The starting design is an antibody Fv set against a YolD-like family protein from Paenibacillaceae, with CDR-L1 lying across the target's strands and the VH loops reaching mainly toward its loops. A structure prediction model produced every structure and binding outcome here; none was measured.

Target: MGQPIYTTLKPVFDAGVLYPGRAVRLGGYSEEGEKLEGIYLIRGCKYEHLVLIDHYGTTITVHIDDVLRHDPYARTIITPLEG

Starting design: VH: QVQLPESGPRLVKPSETLSLTCSVSGESVSSSNYKWTWIRQHPGKGLEWIGNIDSRGYTLYSPSLKTRLTISIDTSKNQFYLRLNSATAADTAVYYCARGRKYRSGNSYIHLAMDVWGQGTTVTVSS VL: DIVMTQSPLSLPVTPGEPASISCRSSQSLDILDLPSRLDWYLQKPGQSPQLLIYLVSNRFSGVPDRFSGSGSGTYFTLKISRVEAEDVGVYYCMQSFQRSYTFGQGTKVEIK

A model of the two together, with the target as the first chain:
């Protein structure tokens, strides 16, 4: 008996790479369209959301779709740093 | 007073493109505080989120509609648009445009909730 | 997709009674200590939906304080402390945490 199923792959953040306390360099733009520069610490990620903190203690959220945009001037760039 | 009237053909033939316009008044679509949203409500059923667009033209789509769906924005006309290709009877619904307002919680956690809605326009997909 | 399940689907009330509507998500909406992206909307008869509560418990501007929201994880509640005649309509919860963003099926509140 075959099952009437289908599978869709949804992109998500890799928590094994983007683990809490890891430093990353952000570039590009935030979900809100503000330019991102500098070093952030990862607080965690789940599904489409990456949560980070800047050096002032401000929480910032990055959406996976902003990382996946084709336009390099519009997308968010995440460069994990060696800790 | 912010208003979001929807407009477009009320009858669409199967396989044709469903096209709607949301005309925004009392607010600029170019504001970075908002995302402009399409939602639909099928006959006798609840609400379904379709997608949104911001002032930069960046879109977020429902995965089930993504292959047929285009949302676009024209800041000079203060309008945003819905285009849904290859329409079927399953696309028959009341279509709403809505303003997604950014709300902050704590130190910058940003959430979108739809604080202004259009009156809705009924689109029937039928031969 | 995250399925949002509301209970009850139909809620007949007498004016002045309390009302409680639950909304359950098929997956946790929690991430760290951030508020869940869970909102409540009301669609009055013949009208478009209107925002009642955002981020679980924050009343939208102009919403009376008889409306309150609470919850976390997979279970959320909208309460009306004393229902008034203008509160009739269909109440929807919505999650915007994971795409596709999804609504509950709605709870119809009506005067019995």

Numbering runs sequentially along each chain. Binder residues are marked VH or VL; unmarked residues belong to the target.

VL Ile31, VL Leu32 and VL Leu34 gather around Val51, and VL Phe97 rests on His49. VL Asp33 forms a salt bridge with Arg43, as does VL Arg99 with Asp65. VH Lys102 and VH Ile110 lie against Glu32, and VH Tyr58 against Arg69 and Ala74.

## Mutant 1

What does swapping VH serine 108 to phenylalanine do to binding?

Prediction: Nothing notable; binding holds steady. The serine grazes Thr58 and Thr59, and the ring grazes only Thr59, so its bulk apparently finds little use. The starting design stays.

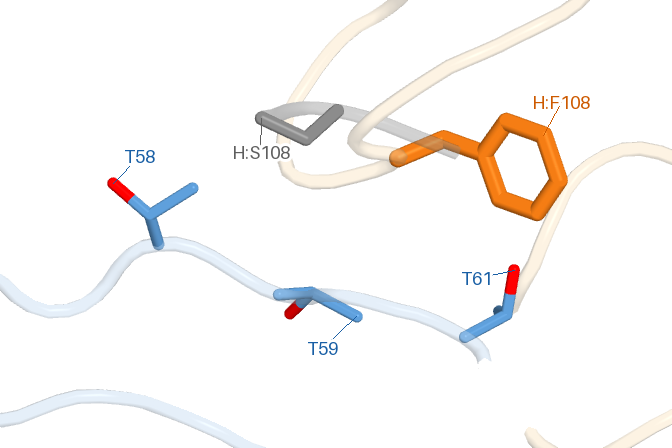
VH serine 108 to phenylalanine near Thr58, Thr59 and Thr61, with the old side chain gray, the new orange and the target blue. The close-ups each come from a single predicted structure, whose polar contacts are dashed; the text goes by what most predictions agree on, which may be fewer bonds.

## Mutant 2

With VH arginine 56 to histidine, VH threonine 59 to isoleucine, VL isoleucine 31 to tyrosine and VL leucine 32 to serine, would the complex be more or less stable?

Prediction: Far less stable, with no reliable pose. The original VL pair covers Val51, which a bulky ring and a small polar group may do poorly. VH Arg56's hydrogen bond to the Glu31 backbone is also at risk, so blame cannot be assigned.

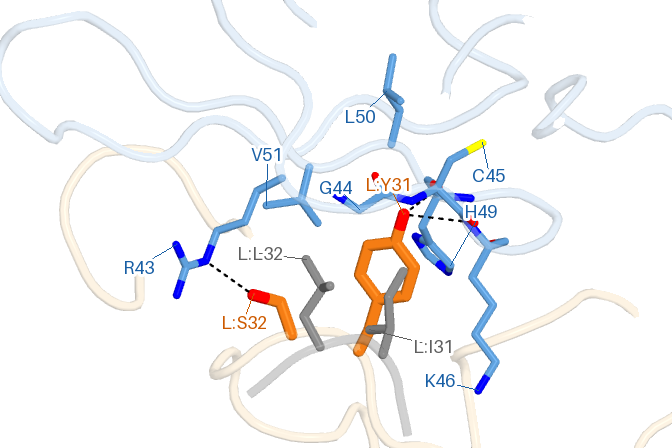
VL isoleucine 31 to tyrosine and leucine 32 to serine near Arg43, Lys46, His49 and Val51.

## Mutant 3

Relative to the best design so far, would VL leucine 34 to glycine raise or lower binding?

Prediction: Lower it, most likely, and the pose becomes uncertain. Glycine removes a hydrophobic side chain from Val51 and may also loosen CDR-L1.

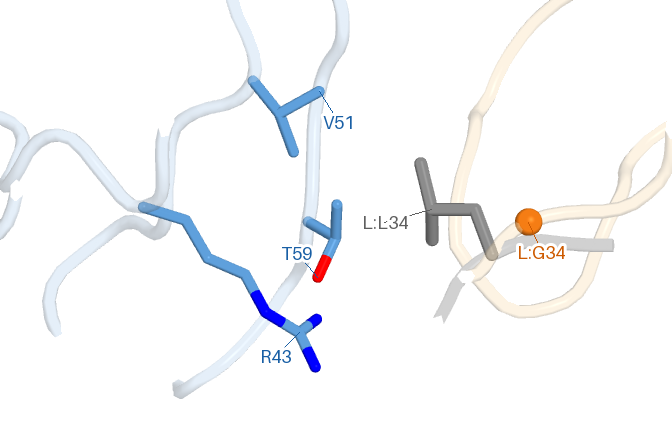
VL leucine 34 to glycine near Arg43, Val51 and Thr59.

## Mutant 4

What does VH lysine 35 to glutamine do to binding?

Prediction: It strengthens binding. The lysine only brushes Glu31 and the glutamine makes no lasting contact, so the benefit seems indirect. VH Tyr58 gains a hydrogen bond to Asp66, VH Ile110 reaches Glu34, and VL Arg99 trades Asp65 for Asp66. This becomes the best design so far.

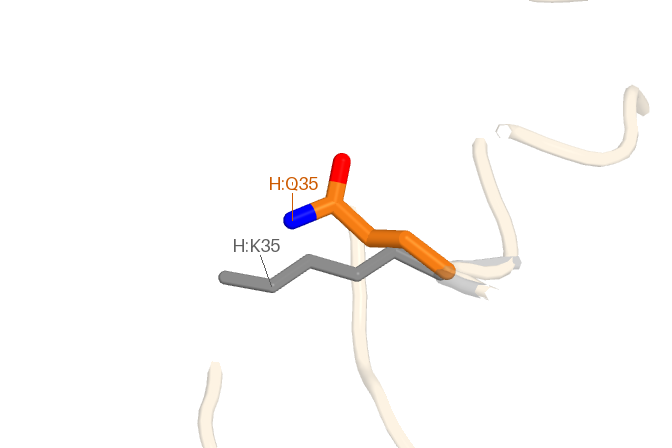
VH lysine 35 to glutamine, with the old binder laid onto the new pose and no target residue close enough to draw.

## Mutant 5

If VH serine 108 to threonine, VH isoleucine 110 to threonine, VL aspartate 33 to serine and VL phenylalanine 97 to histidine went in, would the complex be more or less stable?

Prediction: Much less stable, without a trustworthy pose. Serine cannot replace the salt bridge to Arg43, and more polar side chains may sit less well against Glu32, Glu34 and His49. Any of these could contribute.

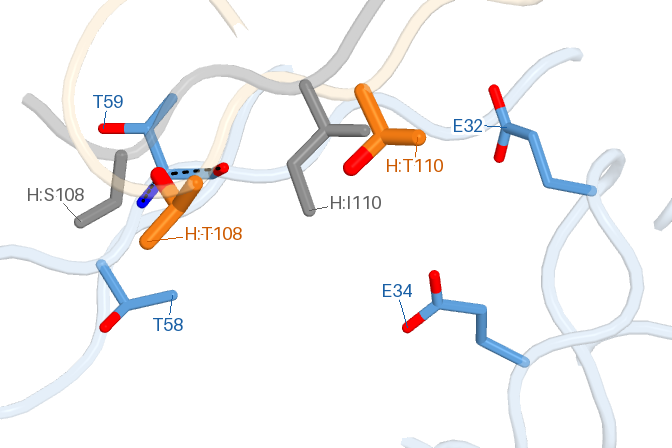
VH serine 108 and isoleucine 110, each to threonine, near Glu32, Glu34, Thr58 and Thr59.

## Mutant 6

Would VH arginine 56 to phenylalanine, VL arginine 37 to leucine, VL phenylalanine 97 to histidine and VL arginine 99 to glutamine raise or lower binding?

Prediction: Lower it sharply, leaving no dependable pose. In the best design so far, VL Arg37 pairs with Glu31 and Glu32, and VL Arg99 with Glu31 and Asp66. Neutralizing both plausibly strands these acids, though the other swaps may matter too.

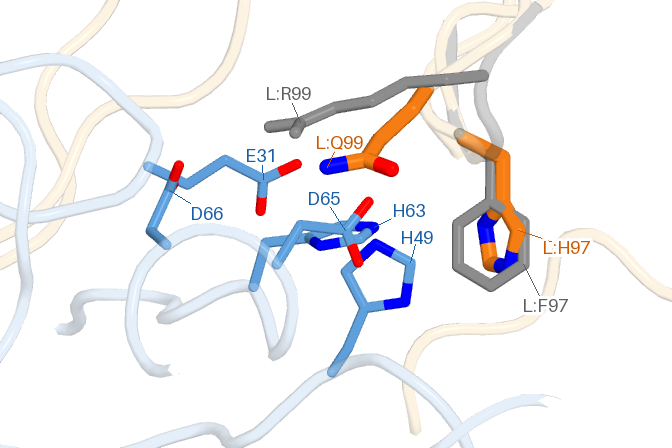
VL arginine 99 to glutamine and phenylalanine 97 to histidine, laid onto the earlier pose near Glu31, His49, His63 and Asp66.

## Mutant 7

What do VH tyrosine 58 to phenylalanine, VL serine 28 to proline, VL leucine 34 to proline and VL arginine 37 to histidine do to binding?

Prediction: They weaken it greatly, and no convincing pose emerges. Phenylalanine lacks the hydroxyl to bond with Asp66, histidine is a short, mostly neutral substitute for arginine, and prolines may distort CDR-L1. These effects cannot be separated.

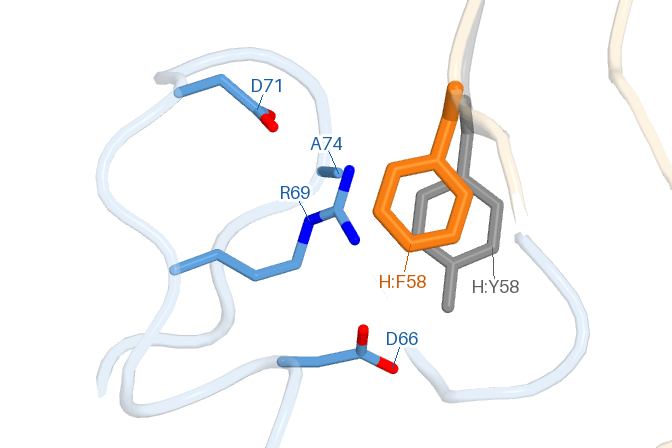
VH tyrosine 58 to phenylalanine near Asp66, Arg69, Asp71 and Ala74, laid onto the earlier pose.

## Mutant 8

If VL arginine 37 to asparagine went in alone, would the complex be more or less stable?

Prediction: Far less stable. The arginine bridges Glu31 and Glu32 and hydrogen-bonds to Thr61, whereas asparagine holds onto nothing. VH Tyr58 also loses Asp66 and Arg69. This single swap suggests that a long, positive side chain here anchors the wider interface.

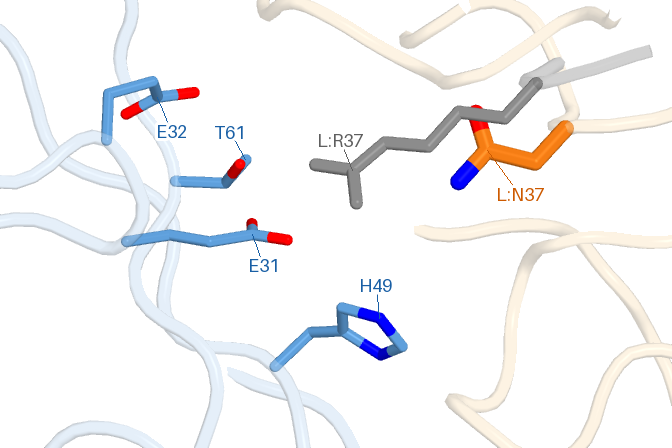
VL arginine 37 to asparagine near Glu31, Glu32, His49 and Thr61.

## Mutant 9

Would VH threonine 59 to histidine, VL isoleucine 31 to valine, VL leucine 32 to isoleucine and VL phenylalanine 97 to isoleucine raise or lower binding?

Prediction: Lower it, most likely. VL Val31 only skims Val51 and Thr61, VL Ile32 leaves Val51, and VL Ile97 touches His49 without the former backbone hydrogen bond. VL Asp30 loses its bond to Lys46. Poorer cover of these strands may outweigh a new backbone bond from VH His59 to Arg69.

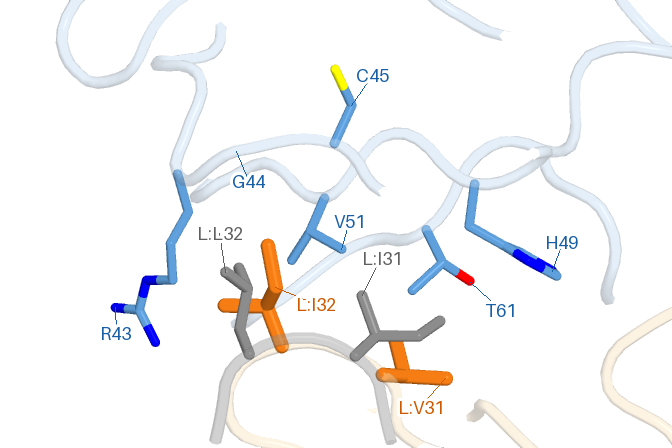
VL leucine 32 to isoleucine and isoleucine 31 to valine near Arg43, Cys45, His49 and Val51.

## Mutant 10

What do VL isoleucine 31 to leucine and VL arginine 37 to aspartate do to binding?

Prediction: They weaken it. The leucine keeps the contacts with His49 and Val51, but the aspartate loses Glu31, Glu32 and Thr61, and the pose shifts. Given mutant 8, losing the arginine is the likelier cause.

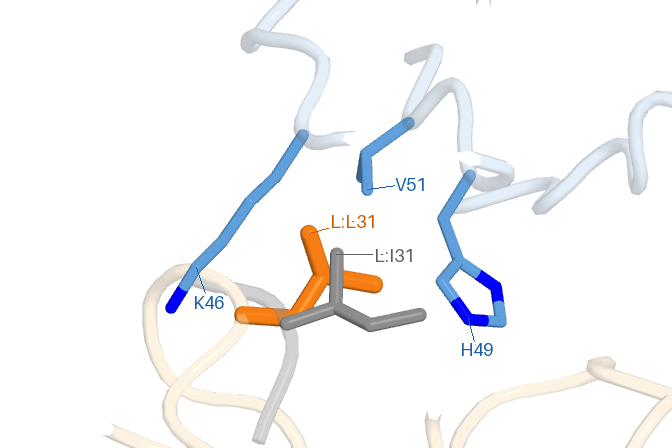
VL isoleucine 31 to leucine near Lys46, His49 and Val51.

## Mutant 11

With VH serine 32 to aspartate and VL isoleucine 31 to leucine, would the complex be more or less stable?

Prediction: More stable. VH position 32 has no lasting target contact before or after, and the leucine meets His49 and Val51 as isoleucine did. VH Tyr109 newly rests on Thr61, but the contacts do not reveal which swap helps. Both carry forward.

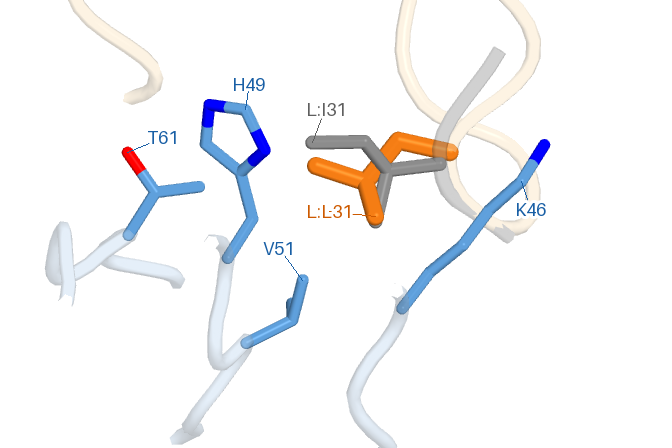
VL isoleucine 31 to leucine near Lys46, His49, Val51 and Thr61.

## Mutant 12

Relative to the best design so far, would VH leucine 60 to lysine raise or lower binding?

Prediction: Lower it, most likely. The leucine skims Arg69, while the lysine skims Glu31 without forming a salt bridge. VL Arg37 loses its hydrogen bond to Thr61, so the added charge may disturb an existing network.

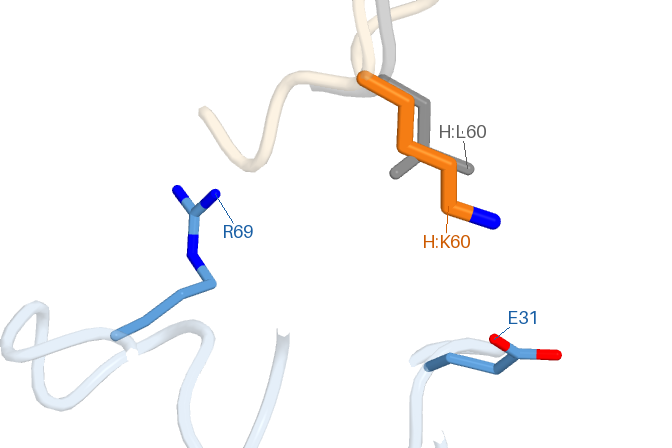
VH leucine 60 to lysine near Glu31 and Arg69.

## Mutant 13

What do VH serine 55 to leucine, VH arginine 56 to leucine, VH serine 108 to asparagine and VL phenylalanine 97 to leucine do to binding?

Prediction: They strengthen it. Where serine made only glancing contact, VH Asn108 hydrogen-bonds to Thr58 and the Gly57 backbone, and pairs backbone to backbone with Thr59. An amide seems well suited to this polar strand.

VH position 56 moves from Gly33 to Tyr29, VL Leu97 keeps both interactions with His49, and VH Leu55 stays off the target. VH Asp54 also gains a salt bridge with Arg75. No swap earns sole credit, and all four carry forward.

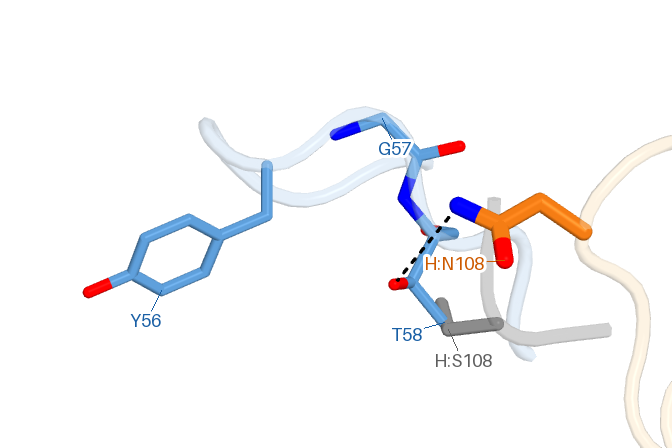
VH serine 108 to asparagine near Tyr56, Gly57 and Thr58, with the old binder laid onto the new pose.

## Mutant 14

If VH lysine 102 to asparagine went in, would the complex be more or less stable?

Prediction: Less stable. The lysine lies along Gly33 and Glu34, bonding to the former's backbone and forming a salt bridge with the latter. Asparagine hydrogen-bonds to Glu34 and the Glu32 backbone, which apparently cannot make up for the lost charge and reach.

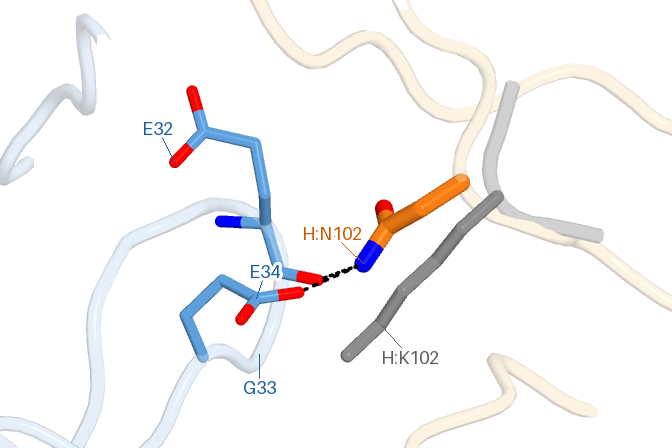
VH lysine 102 to asparagine near Glu32, Gly33 and Glu34.

## Mutant 15

Would VH asparagine 108 to tyrosine with VL arginine 99 to lysine raise or lower binding?

Prediction: Lower it considerably. The tyrosine leans on Thr58 but loses all of the asparagine's hydrogen bonds. The lysine keeps the salt bridge to Asp66 but not that to Glu31, and VH Asp54 lets go of Arg75. Either swap could be responsible.

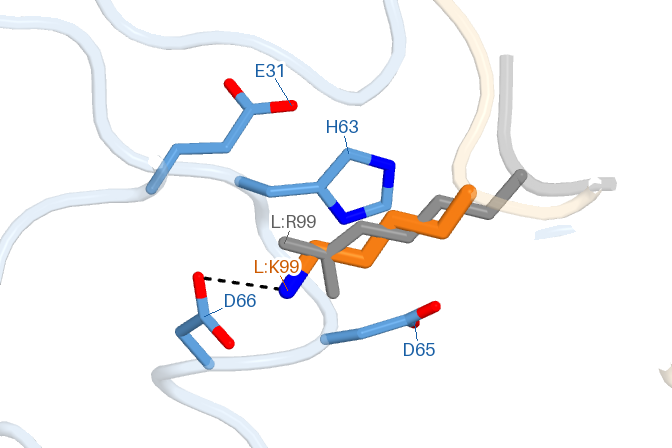
VL arginine 99 to lysine near Glu31, His63, Asp65 and Asp66.

## What this target wants

The best design overall is mutant 13, which includes the swaps of mutants 4 and 11. It is predicted to bind far better than the start, with a confidently modelled interface.

Final design: VH: QVQLPESGPRLVKPSETLSLTCSVSGESVSSDNYQWTWIRQHPGKGLEWIGNIDLLGYTLYSPSLKTRLTISIDTSKNQFYLRLNSATAADTAVYYCARGRKYRSGNNYIHLAMDVWGQGTTVTVSS VL: DIVMTQSPLSLPVTPGEPASISCRSSQSLDLLDLPSRLDWYLQKPGQSPQLLIYLVSNRFSGVPDRFSGSGSGTYFTLKISRVEAEDVGVYYCMQSLQRSYTFGQGTKVEIK

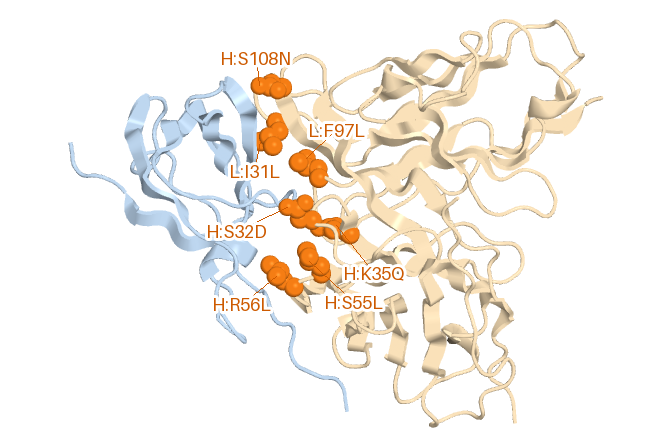
The final complex, with the target pale blue, the binder pale orange and side chains changed from the start as orange spheres.

The predictions favor long, positive side chains facing the acidic loop from Glu31 to Glu34: VL Arg37 above all, VH Lys102, and probably VL Arg99, which also reaches Asp66. Around Val51 and His49 they favor hydrophobic cover, supplied by leucines at VL 31, 32, 34 and 97.

They also favor, on evidence from combined swaps, VH Asn108 bonding along Gly57 to Thr59, VH Tyr58 bonding to Asp66, and VL Asp33 opposite Arg43. The final model adds a similar charge pair between VH Asp54 and Arg75.

The predictions argue against neutralizing VL Arg37 or VH Lys102, stripping the side chain from VL Leu34, or adding a lysine at VH 60, where it finds no firm partner.